# Nanobody mutations against a NifU family protein

An arginine sits on a helix in this site, its positive charge neighbored by acidic and hydrophobic side chains. The target is a NifU family protein from Actinomycetes, possibly a single domain, and the binder is a nanobody.

Target sequence: MSEHEAEINEVVGAMNELVARDGGKVSVLGYEEAAARLQLDYDTGRNAECETCLITPDTLRDFVKEGLRSRGVAVADVVVHPS

Starting nanobody: QVQLQESGGGLVQAGGSLRLSCAASGNTISIVDTGWYRQAPGKERELVASIAMHGRPEYADSVKGRFTISRDNAKNTVYLQMNSLKPEDTAVYYCAAIDVFKSKELDMREENINYWGQGTQVTVSS

The two are predicted to dock like this:
Amino acid sequence: MSEHEAEINEVVGAMNELVARDGGKVSVLGYEEAAARLQLDYDTGRNAECETCLITPDTLRDFVKEGLRSRGVAVADVVVHPS
Amino acid sequence: QVQLQESGGGLVQAGGSLRLSCAASGNTISIVDTGWYRQAPGKERELVASIAMHGRPEYADSVKGRFTISRDNAKNTVYLQMNSLKPEDTAVYYCAAIDVFKSKELDMREENINYWGQGTQVTVSS
């Protein structure tokens, strides 16, 4: 089973609660255990009536890194793929 | 740890204005919702206004049109501009904040609040 799967799911779940307000969705594309690299898909949603209200991919990366760190998971990188 | 510090309270005549500030310090990256509660003597604490990271402000019916909540992200500070103050606005005002990774739900119900300030007194005399 993937290393840190529970912690990753918890953090991604919290991110989904946050971005859902703007119609967004975050999905795990994969976790590369040897590289300690988390790959995410971030769909910002199709209702962009307030584009300045959107959480940017860079902000999402920082949130996810902090959420994992606070759960004792230090990843080398979080890559956010906008879709 | 996150610390919230309120300021701007005081004594004011009815019809007057005050501006409260809530400065956040510490590890604030995960703070996503901030708001103001108040508690008058002998009453339950009630939500007055809130502002989400990416949403419109929300207000209690009793303060709509008189109070305005705003945020300055560069200063990690949330403000409550209180106009047309009434004696019934007399209360201790508390800053409250939600951490996205500690709260079960991202709404400003008291049970979801992760950080509280110590409070600032607002007294409106007639």

All structures and outcomes here are computed, and no experiment supports any statement about binding. Numbering is sequential along each chain and follows no antibody scheme. Each mutant is made from, and compared with, the parent: the best design so far.

## F101G

What happens when CDR3 position 101 loses its side chain?

Prediction: F101G is computed to be highly unfavorable, and the parent stays. Binder Phe101 rests against target Val11, Ala14, Met15, Phe63 and Gly67, while the mutant cannot be placed reliably. The ring probably fills a hydrophobic hollow that glycine leaves empty.

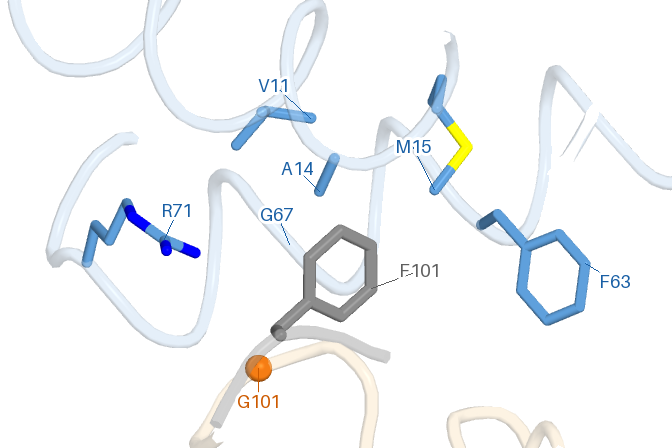
F101G overlaid on the parent's pose near target Val11, Met15, Phe63 and Gly67, with the old side chain gray, the new residue orange and target residues blue. Here and below, any dashes link polar atoms that lie close in one sampled model; the text follows the consensus of the predictions, so the two can differ.

## V100I and L106N

How do a larger residue at 100 and a polar one at 106 fare?

Prediction: The pair is predicted to be deleterious and is dropped. Binder Val100 contacts target Ala14 and Met15, and binder Leu106 lies against target Glu17, Leu18 and Arg21. The mutant's placement is uncertain, and either CDR3 mutation could be responsible.

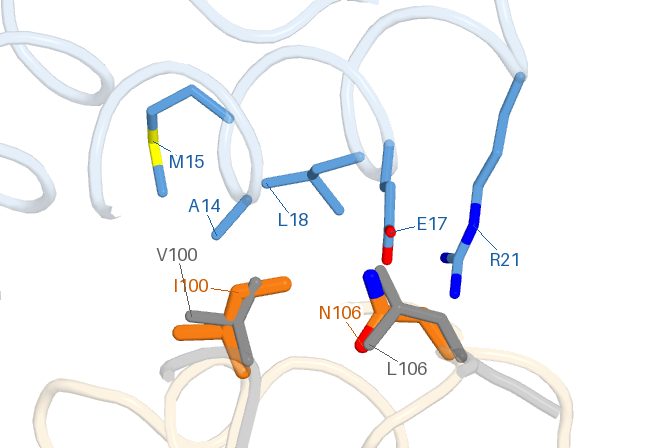
V100I and L106N with target Ala14, Met15, Glu17, Leu18 and Arg21.

## E105K

What does reversing a CDR3 charge do?

Prediction: E105K is predicted to be neutral, leaving the parent in place. Neither glutamate nor lysine makes lasting contact with the target, which probably explains the indifference.

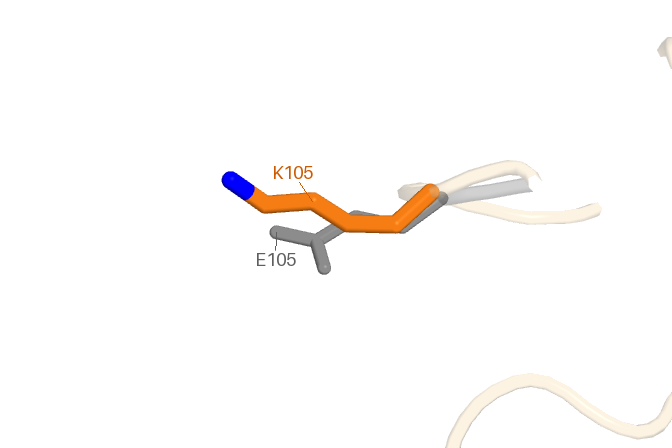
E105K, with no target residue near enough to draw.

## F101Q

Can glutamine stand in for the ring at 101?

Prediction: This mutant scores below the parent and is discarded. No dependable pose replaces the ring's contacts around target Val11, Met15 and Gly67. A flexible, polar amide likely suits this nonpolar surface poorly.

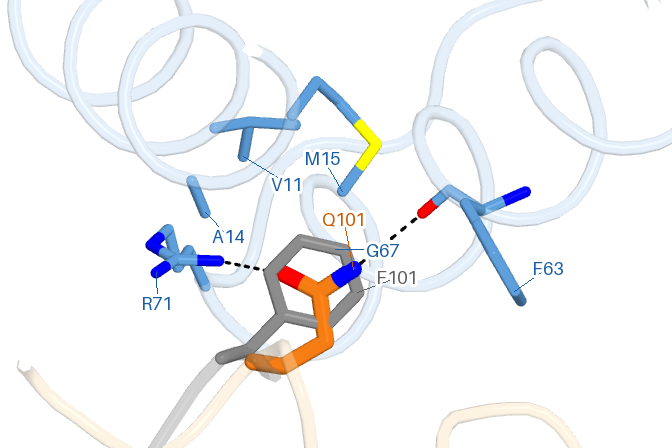
F101Q with target Val11, Ala14, Met15, Phe63 and Gly67.

## I29A and N114A

What follows from alanines in CDR1 and CDR3?

Prediction: Together they are computed to be favorable, and the mutant becomes the parent. Binder Ile29 touches target Asp62 and Glu66, whereas Ala29 keeps only Glu66. Position 114 has no stable contact either way.

Elsewhere, binder Met53 reaches target Thr59, binder Val100 reaches target Phe63, and binder Arg56 forms a salt bridge with target Asp22. Less bulk beside the acidic residues may let the nanobody settle differently, but neither mutation is tested alone.

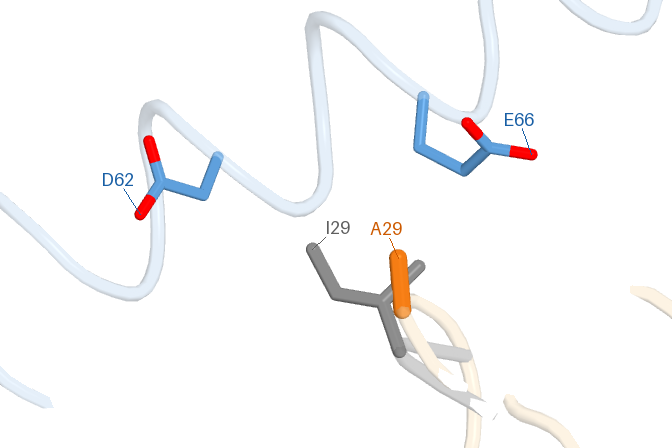
I29A beside target Asp62 and Glu66.

## N27Y

How does an aromatic ring do at CDR1 position 27?

Prediction: N27Y is predicted to be harmful, so Asn27 stays. Its hydrogen bond to target Glu66 gives way to simple packing by tyrosine, and binder Ala29 loses touch with Glu66. The carboxylate seems better served by a compact hydrogen-bond donor.

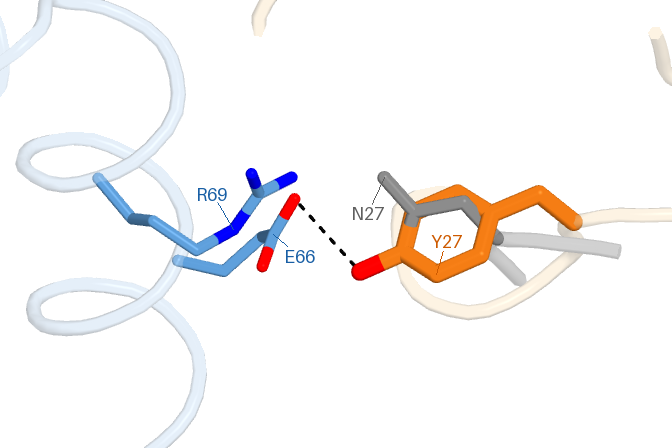
N27Y with target Glu66 and Arg69.

## L106Q

What changes with glutamine at 106?

Prediction: The mutant scores below the parent and is set aside. Like leucine, glutamine lies against target Glu17 and Leu18 and keeps a backbone hydrogen bond to target Arg21. The contacts do not explain the loss, though an amide may be a poorer partner for Leu18.

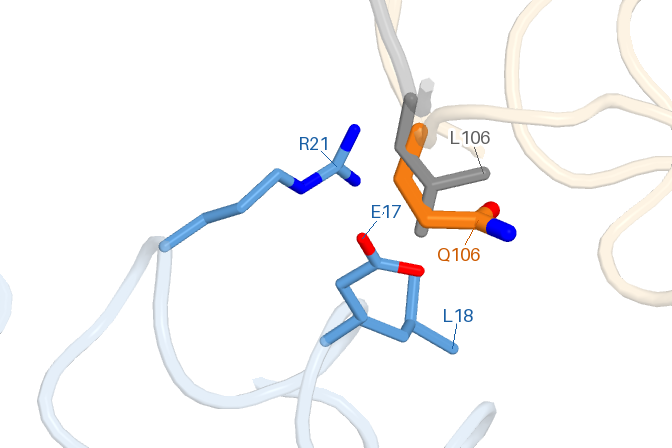
L106Q with target Glu17, Leu18 and Arg21.

## R56H and F101V

What do histidine in CDR2 and valine in CDR3 do together?

Prediction: The combination is predicted to be strongly deleterious and is not kept. In the parent, binder Arg56 pairs with target Asp22, though close to the like charge of target Arg21, and binder Phe101 covers its hydrophobic patch. The mutant has no trustworthy pose. Losing the salt bridge, the ring or both could account for this.

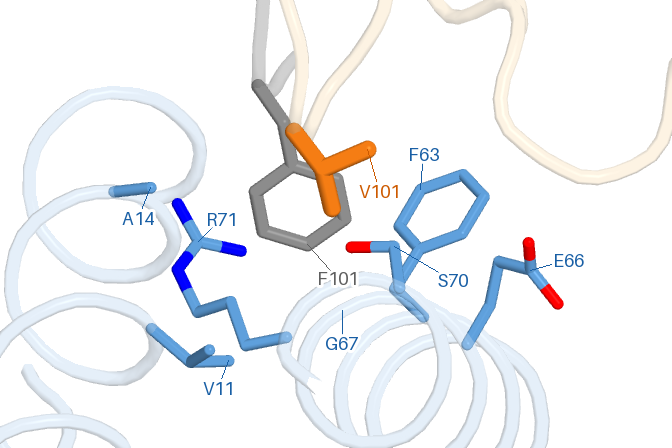
F101V with target Val11, Ala14, Phe63 and Gly67.

## S30D

What is the effect of an acid at CDR1 position 30?

Prediction: S30D is computed to be unfavorable, and serine remains. Binder Ser30 only grazes target Phe63 and Glu66, but aspartate brings a negative charge close to Glu66. Repulsion may explain why binder Ala29 also loses Glu66 and binder Val100 loses target Ala14.

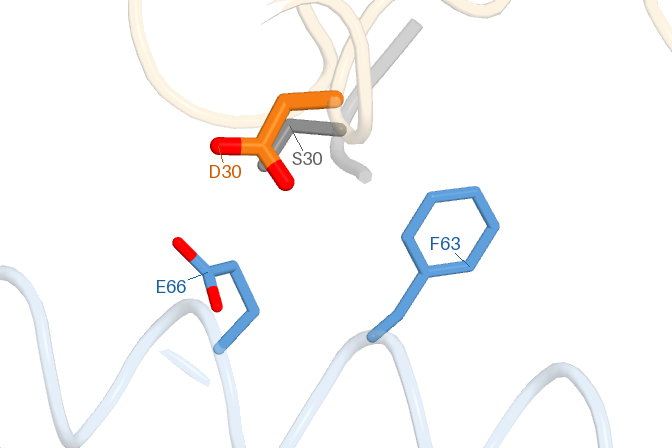
S30D beside target Phe63 and Glu66.

## M53I

How does a branched side chain compare at CDR2 position 53?

Prediction: M53I is predicted to be beneficial and joins the parent. Methionine touches target Ile55, Thr59 and Phe63, while isoleucine retains only Phe63. Contacts alone do not account for the gain; a less flexible side chain may cost less to hold in place.

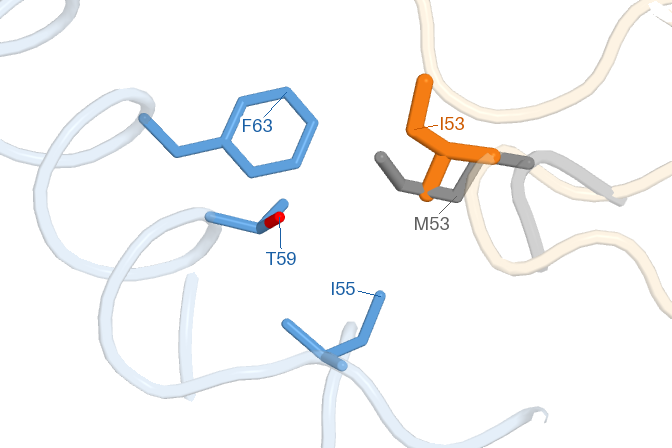
M53I with target Ile55, Thr59 and Phe63.

## D33N and F101V

What happens when a CDR1 amide accompanies valine at 101?

Prediction: This mutant scores far below the parent and is dropped. The parent has a salt bridge from binder Asp33 to target Arg21, plus the Phe101 packing, whereas the mutant's position is unresolved. Asparagine removes the charge and valine shortens the hydrophobic reach, but their effects cannot be separated.

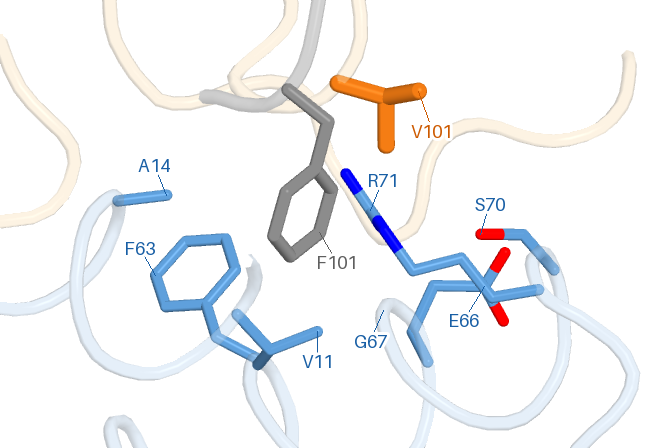
F101V overlaid on the parent's pose near target Val11, Ala14, Phe63 and Gly67.

## F101L

How does leucine serve at 101?

Prediction: F101L is predicted to be very harmful, so phenylalanine stays. The ring's contacts with target Val11, Ala14, Met15 and Gly67 give way to an uncertain pose. Hydrophobicity alone appears insufficient: the space beside a glycine may call for a broad, flat ring.

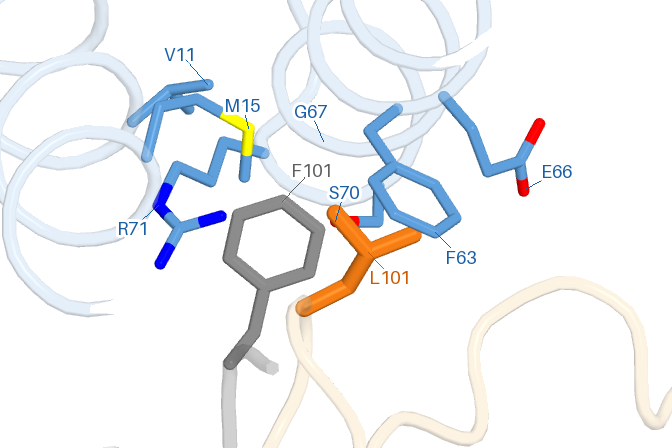
F101L with target Val11, Met15, Phe63 and Gly67.

## H54W

What does a larger ring do at CDR2 position 54?

Prediction: H54W is computed to be unfavorable and is left behind. Histidine sits against the target loop at Cys53, Leu54 and Ile55. Tryptophan gives up Leu54 and reaches target Leu18 and Arg21, suggesting that its bulk fits the loop less well.

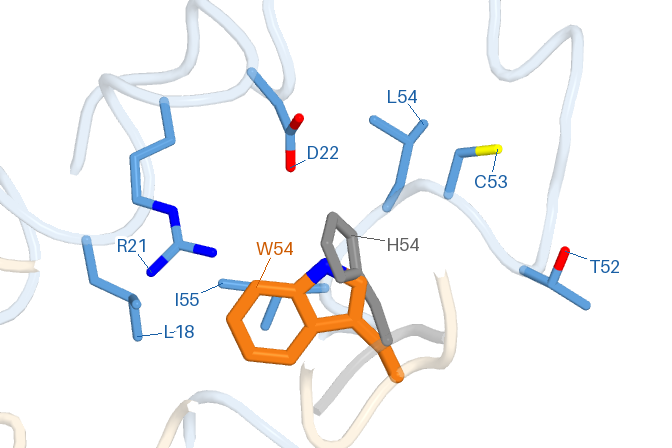
H54W with target Leu18, Arg21, Cys53, Leu54 and Ile55.

## A52D

What is the effect of an acid at CDR2 position 52?

Prediction: A52D is predicted to be helpful and is carried forward. Like alanine, aspartate only brushes target Arg21, but binder Ile53 gains target Ile55 and binder His54 gains target Asp22. Attraction to the arginine or a small CDR2 shift may contribute, though no salt bridge appears.

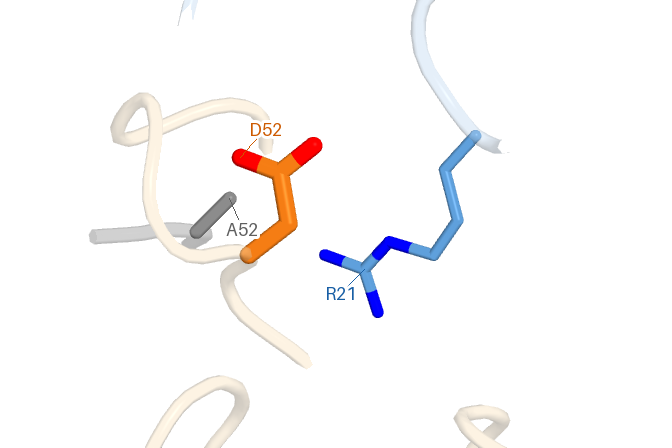
A52D near target Arg21.

## E105K

How does this charge reversal fare in the current parent?

Prediction: It scores about level with the parent and is not adopted. Binder position 105 again has no persistent target contact with either side chain.

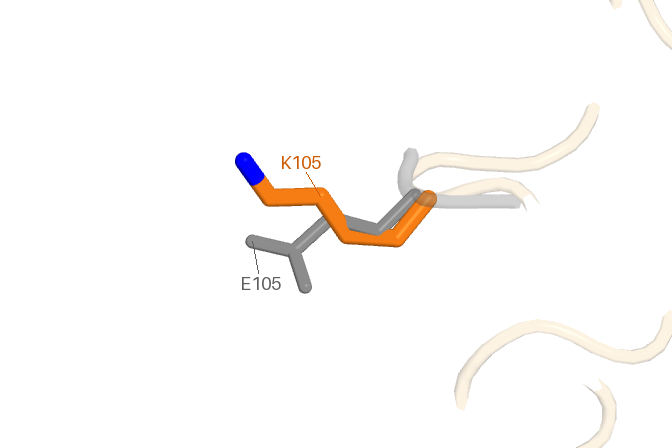
E105K, with no target residue within drawing range.

## L106A

What happens when the side chain at 106 is trimmed?

Prediction: L106A is computed to be strongly unfavorable, and leucine is retained. The backbone hydrogen bond to target Arg21 survives, but packing against target Glu17 and Leu18 disappears. Binder Phe101 gains target Phe63, apparently without compensating. The leucine side chain itself therefore seems important.

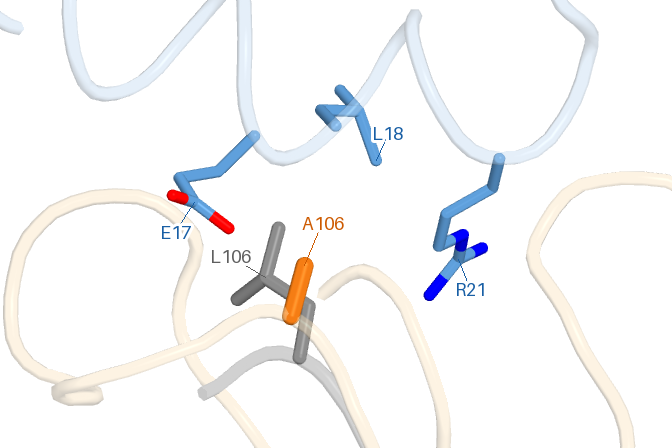
L106A with target Glu17, Leu18 and Arg21.

## The resulting design

The best design carries I29A, N114A, M53I and A52D. It scores far above the starting nanobody, with moderate confidence in its predicted interface.

Final nanobody: QVQLQESGGGLVQAGGSLRLSCAASGNTASIVDTGWYRQAPGKERELVASIDIHGRPEYADSVKGRFTISRDNAKNTVYLQMNSLKPEDTAVYYCAAIDVFKSKELDMREENIAYWGQGTQVTVSS

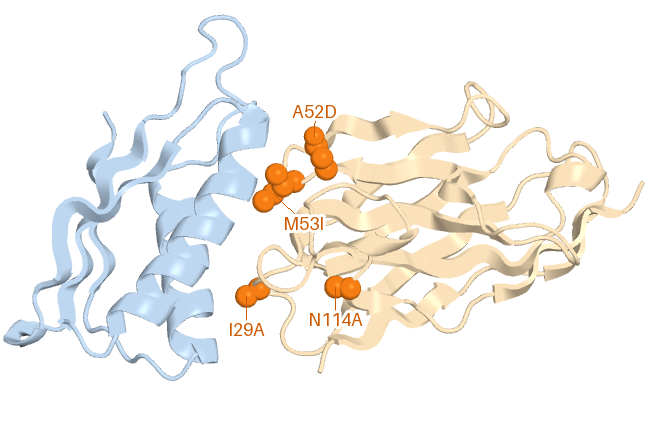
The final complex, with the target pale blue, the binder pale orange and the mutated side chains as orange spheres.

## What this target wants

The predictions favor a hydrophobic CDR3 against the target's helices. Binder position 101 prefers phenylalanine over glycine, glutamine or leucine, and position 106 prefers leucine over glutamine or alanine. Binder Val100 extends this packing to target Leu18 and Phe63.

In CDR2, they favor aspartate at 52, isoleucine at 53 and histidine at 54, which in the final model hydrogen-bonds to target Asp22 and the backbone of target Thr52 and Cys53. In CDR1, they favor Asn27 as a partner for target Glu66. Binder Asp33 keeps its salt bridge to target Arg21, and Ala29 accompanies a gain, though neither position is tested alone.

The computed results argue against shrinking 101 or 106, bulky rings at 27 or 54, and negative charge at 30 beside target Glu66. Reversing the charge at 105 is expected to matter little.